The target is the bacterial ribosomal protein L30E.

Target sequence: MNDRILSLLGICKRAGKLITGADTTIDSIRKSKAKLVIFANDFSKSSKKSVQTAADECNVKTLTMNRSKEEIGFALGKICGVMTTEDKGFADKLEQLIENESGGELYDKI

Starting minibinder sequence: HLTPEQEEENRRIIRKFLAALLKVLGMGSPKAARMLAKDFKKQKAKYERKGMFILADTLQDMINALEQ

Co-folded model of the target and the binder:
Amino acid sequence: MNDRILSLLGICKRAGKLITGADTTIDSIRKSKAKLVIFANDFSKSSKKSVQTAADECNVKTLTMNRSKEEIGFALGKICGVMTTEDKGFADKLEQLIENESGGELYDKI
Amino acid sequence: HLTPEQEEENRRIIRKFLAALLKVLGMGSPKAARMLAKDFKKQKAKYERKGMFILADTLQDMINALEQ
Repeated sequence: MNDRILSLLGICKRAGKLITGADTTIDSIRKSKAKLVIFANDFSKSSKKSVQTAADECNVKTLTMNRSKEEIGFALGKICGVMTTEDKGFADKLEQLIENESGGELYDKI
Repeated sequence: HLTPEQEEENRRIIRKFLAALLKVLGMGSPKAARMLAKDFKKQKAKYERKGMFILADTLQDMINALEQ
């Protein structure tokens, strides 16, 4: 696997530090444990709205990574449109990688 | 296959390696990343010889994250 973000997500899952699914993510947000919420680029609009509302109410940062549910599913062993982690170190590194990817894309000539 | 106890021990071992990985990646030091990748390759080979392929595969993913 040549994808640093997906590799790190897979590692986090195997370490038991990755929460996947809309309902479980909302639960983590509402318990004030979620440190970062990550969406697939094709997560359903209605489910995304529910999670985003909870995140906004609880001041939890959300990011969308440029990977589909299927691409994430290949890395994690099941289709996944939304996930979170309660581990600040993992959250901080994922945030850095995802934001740098967006910035790097802009600098790559447009 | 793996018992629940073996699965939890694997998670504990993975968490130790993950803590080191995240610390080194957070430093932004290419030298530190290369040194950790070298250690992880050594650990991966050890787990492969013991038939502990879940741990070996996880270490390979960590090596990939360290090497750009």

All structures and effects described here are computed predictions, and none has been measured.

The first candidate carries L18S, in helix 1 of the binder. Its predicted interaction with the target benefits greatly. With L18 the binder cannot be placed reliably on the target, whereas S18 rests against target F90. Leucine may be too bulky here, with the smaller serine letting the helix settle close to the aromatic ring. L18S becomes the running best.

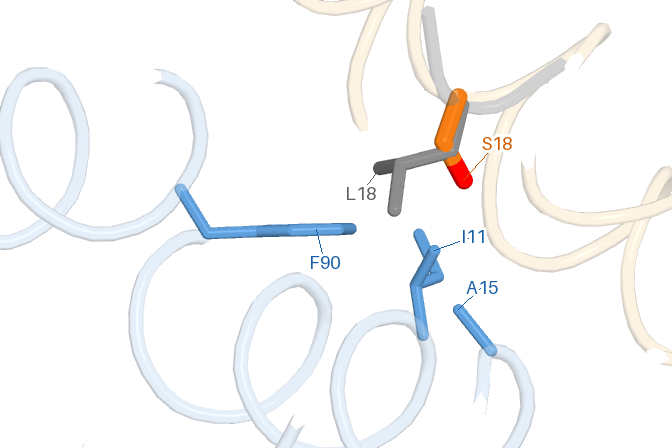
L18S near target I11, A15 and F90, with the old side chain in gray, the new one in orange and target residues in blue. Here and below, any dashes link polar atoms that lie close in one sampled model; the discussion ignores those that don't recur across predictions.

Q68N shortens the amide side chain at the binder's C-terminus. This variant's affinity is estimated to be close to that of the running best. Q68 lies against target N2 and R4, with a backbone hydrogen bond to R4. N68 loses N2 but still touches and hydrogen-bonds to R4, suggesting that the N2 contact matters little. Q68 stays.

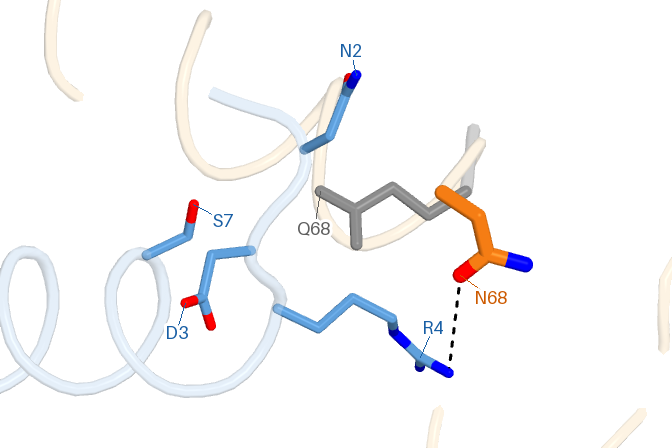
Q68N with target N2, D3, R4 and S7.

Q68H puts an imidazole ring at the same loop position. In the prediction, binding probably persists unchanged. H68 only grazes target R4, without glutamine's hydrogen bond or its contact with target N2, so both appear dispensable. The change is not kept.

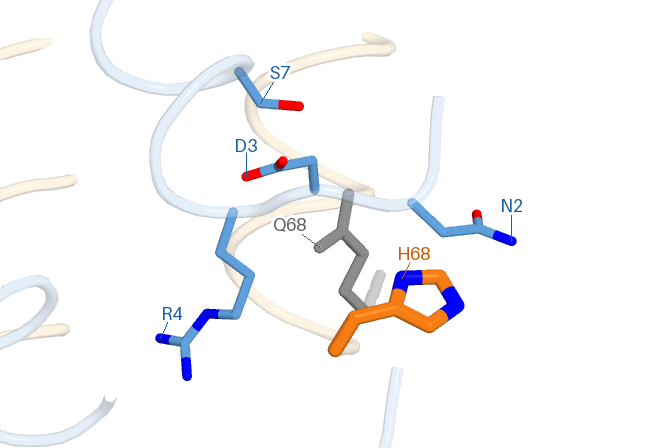
Q68H beside target N2, D3, R4 and S7.

G26Y adds a large aromatic side chain to helix 1. Predicted affinity is similar to that of the running best. Tyrosine, like glycine, only brushes target K93, so the added bulk finds little to bind. Elsewhere, binder T58 gains a hydrogen bond to target R14, with no evident benefit. G26 stays.

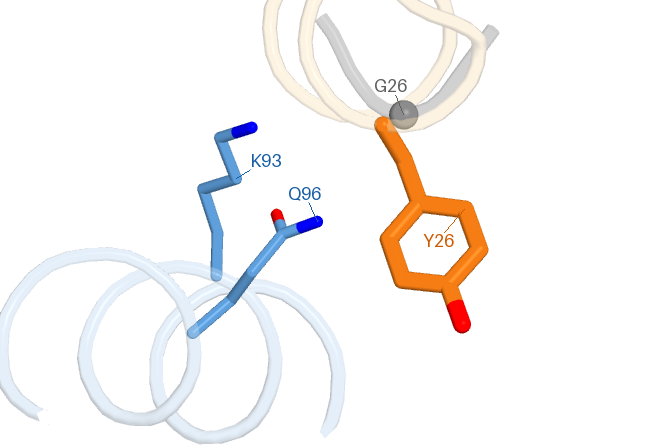
G26Y near target K93 and Q96.

The next change is R15A, in helix 1. Relative to the running best, it is predicted to make a far better binder. Binder R15 hydrogen-bonds to the backbone of target A15, but also lies against target K17, bringing two positive charges together. Alanine makes only faint contact with either residue, and relief of the repulsion plausibly outweighs the lost bond. Binder A65 also loses its backbone hydrogen bond to target R4, while binder T58 gains a hydrogen bond to target R14. That same bond appears with G26Y, so it is unlikely to explain the gain alone. R15A joins L18S in the running best.

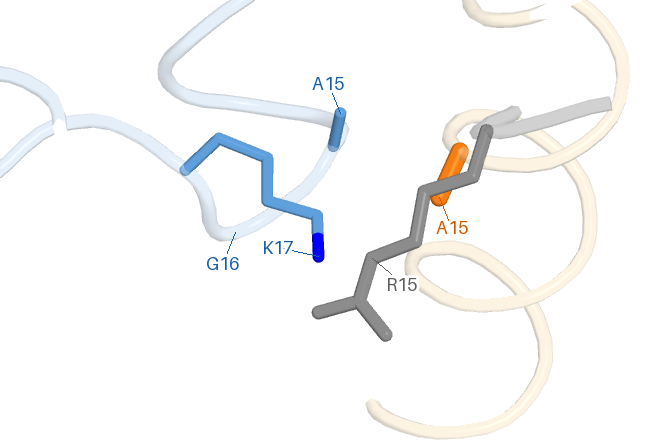
Binder change R15A with target A15, G16 and K17.

If T58E is introduced in helix 3, the computed verdict for binding is severe impairment. T58 sits against target R14 and hydrogen-bonds to it, while E58 keeps the contact and forms a salt bridge instead. That pairing looks favorable, so the contacts do not explain the loss, though the longer side chain may fit less well. T58 stays.

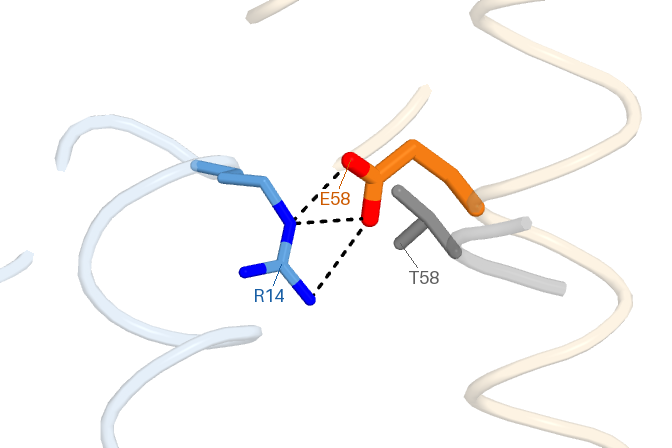
T58E beside target R14.

L22Q places a polar amide in helix 1. The modelled interaction with the target suffers badly. L22 nestles against target G89, F90 and K93, but with Q22 the binder has no dependable placement. The phenyl ring and the lysine's hydrocarbon stem likely form a patch that needs a nonpolar partner. The change is dropped.

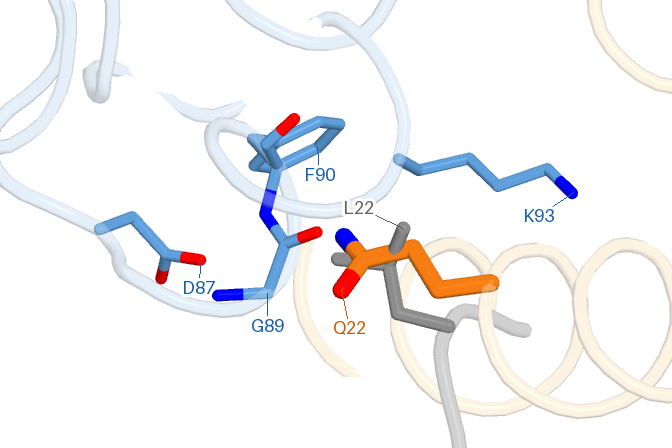
L22Q with target D87, G89, F90 and K93.

K16E reverses a charge on helix 1. The estimated affinity is about that of the running best. Neither lysine nor glutamate makes a lasting contact with the target, which probably explains why charge matters so little here, just one residue from binder position 15. K16 is retained.

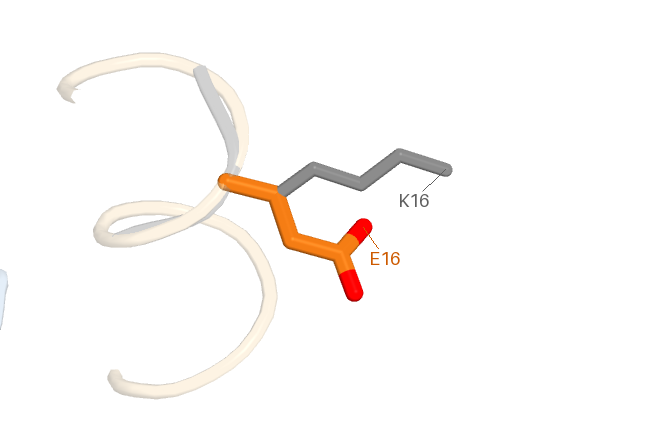
K16E, with no target residue near enough to be drawn.

I14Q swaps a branched hydrophobic residue in helix 1 for a polar one. Binding is expected to deteriorate sharply. Binder I14 presses against target R14 and A15, whereas Q14 leaves the arrangement of the complex uncertain. Isoleucine presumably covers the alanine's methyl group and the nonpolar part of the arginine, a role that glutamine fills poorly. I14 stays.

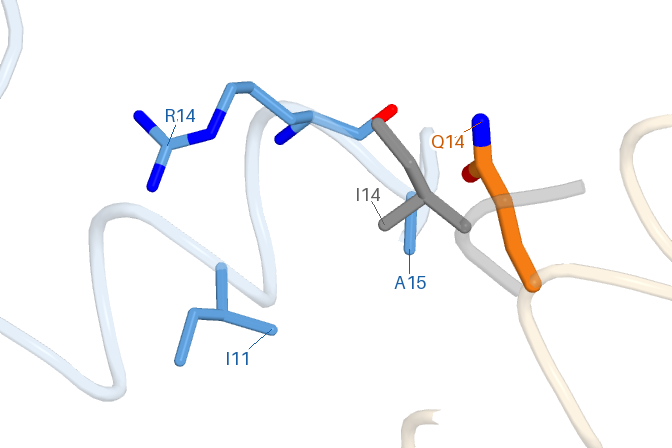
I14Q near target I11, R14 and A15.

R11E is another charge reversal in helix 1. Against the running best, computed affinity comes out similar. Both side chains lie along target A15 and G16. Those residues are small and uncharged, so the contact may depend more on a flexible stem than on the charge at its tip. The running best keeps R11.

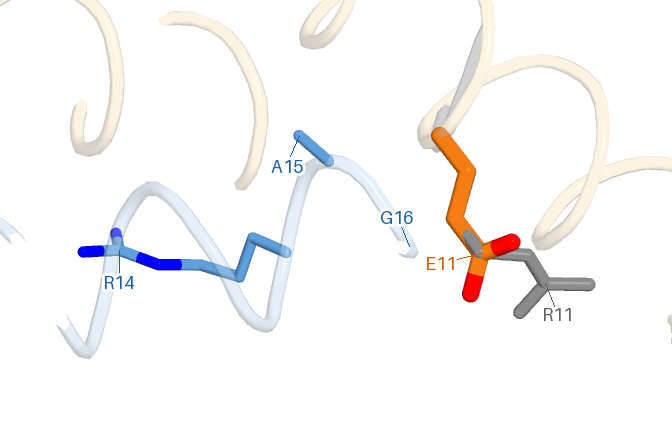
R11E with target R14, A15 and G16.

Q68M gives the C-terminus a hydrophobic side chain. It makes a far poorer predicted binder than the running best. In this background Q68 only skims target R4, and M68 makes fuller contact with it. This does not account for the drop, although the polar replacements tolerated before R15A hint that the position prefers polarity. Q68M is set aside.

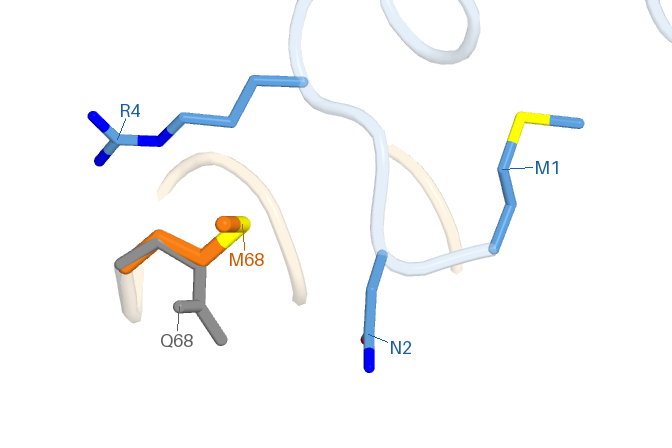
Q68M beside target M1, N2 and R4.

With R11F in helix 1, the predicted verdict is impaired binding. F11 keeps the arginine's contacts with target A15 and G16 and adds one with target R14. Since glutamate is tolerated here, loss of the positive charge is an unlikely cause. A rigid hydrophobic ring may suit the site less than a flexible polar chain. R11 stays.

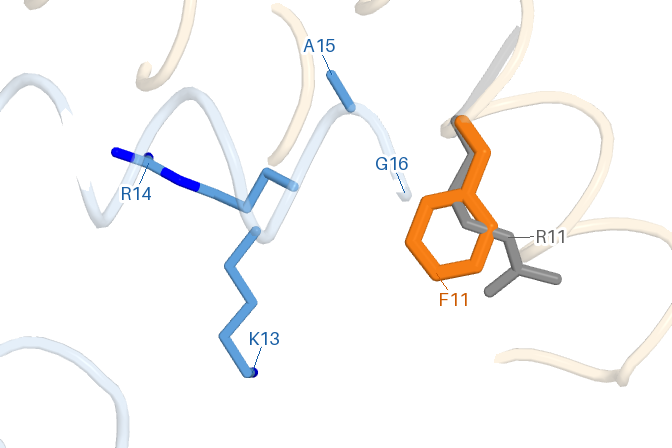
R11F with target K13, R14, A15 and G16.

L22H brings a polar ring into helix 1. The computed interaction suffers greatly. Leucine's contacts with target G89, F90 and K93 give way to a complex with no well-defined geometry. Histidine and glutamine differ in shape yet fare alike, which supports a need for hydrophobic packing at this position. L22 is retained.

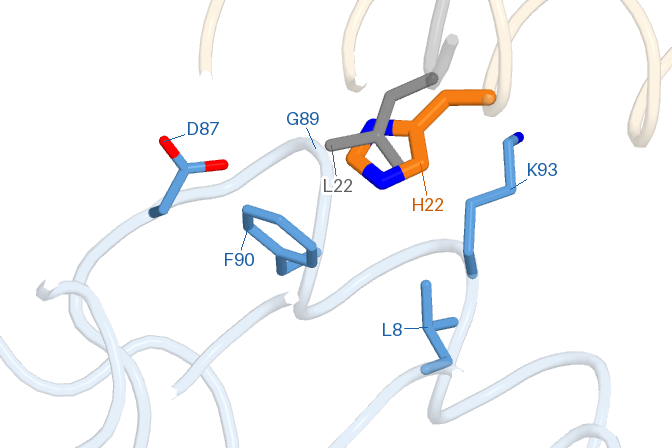
L22H near target L8, D87, G89, F90 and K93.

A65V enlarges a small side chain in helix 3. Affinity is estimated to be lower than that of the running best. A65 has no consistent target contact, while V65 touches target R4 and makes a backbone hydrogen bond to it. The added contacts leave the decline unexplained, but valine's weaker preference for helices could contribute. A65 stays.

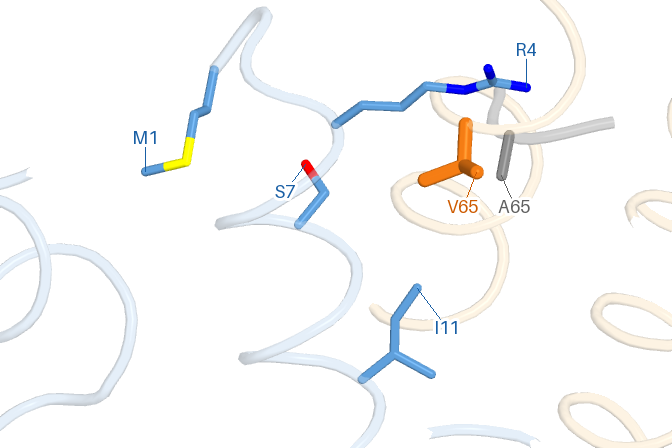
A65V with target M1, R4, S7 and I11.

D61E lengthens an acidic side chain in helix 3 by one methylene group. Modelled binding remains about the same. Both residues contact target I11 and form a salt bridge with target R14. E61 adds a hydrogen bond to target S7, while binder T58 loses its packing against R14, so gain and loss may cancel. The change is not carried forward.

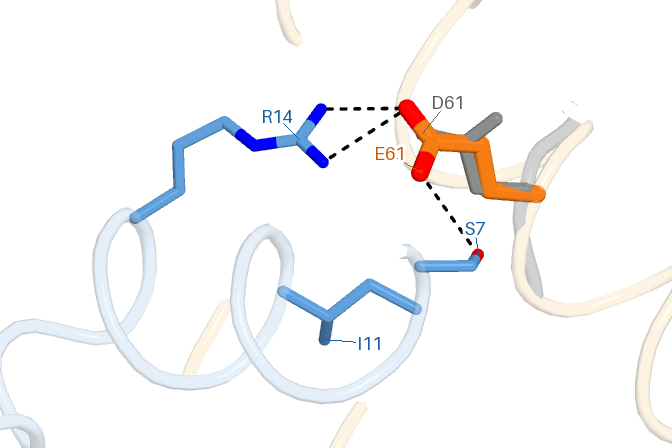
D61E beside target S7, I11 and R14.

L22I replaces a helix 1 leucine with its isomer. The result is predicted to be a poorer binder than the running best. I22 still meets target G89 and F90 but no longer reaches K93, and binder R11 loses its contacts with target A15 and G16. The penalty is smaller than with glutamine or histidine, suggesting that hydrophobicity preserves part of the fit and leucine's shape supplies the rest. L22 stays.

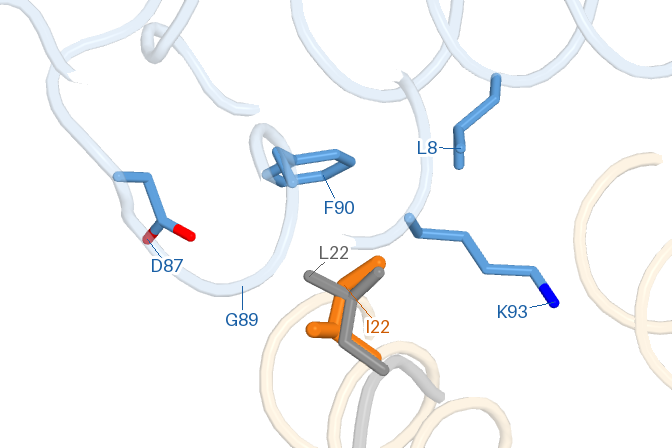
L22I with target L8, D87, G89, F90 and K93.

The best design overall carries L18S and R15A, and is predicted to bind far better than the starting sequence, with a confidently modelled interface.

Final sequence: HLTPEQEEENRRIIAKFSAALLKVLGMGSPKAARMLAKDFKKQKAKYERKGMFILADTLQDMINALEQ

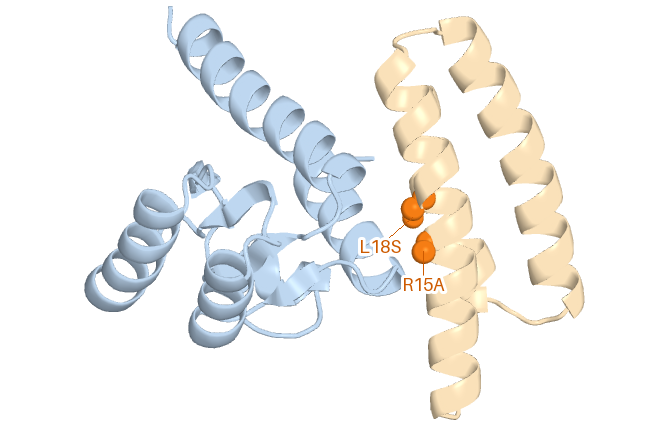
The whole final complex, with the target in pale blue, the binder in pale orange and the side chains changed by L18S and R15A as orange spheres.

The predictions favor a binder that meets this target with helices 1 and 3. On helix 1, they favor hydrophobic I14 against target R14 and A15, small S18 against target F90, and leucine at position 22 against target G89, F90 and K93. Binder position 15 does better as alanine than as arginine beside target K17, while position 11 accepts a flexible side chain of either charge. On helix 3, T58 hydrogen-bonds to target R14, and either acidic residue at position 61 pairs with that same arginine. Binder L25 and M62 add packing against target K93 and I11 respectively, though neither is varied here.

The predictions disfavor polar replacements at binder positions 14 and 22, isoleucine at 22, leucine at 18, phenylalanine at 11, glutamate at 58, valine at 65 and methionine at 68. Several of these add a contact or a salt bridge and still lower the predicted affinity, so a side chain's size, shape and polarity appear to matter more than simply touching more of the target.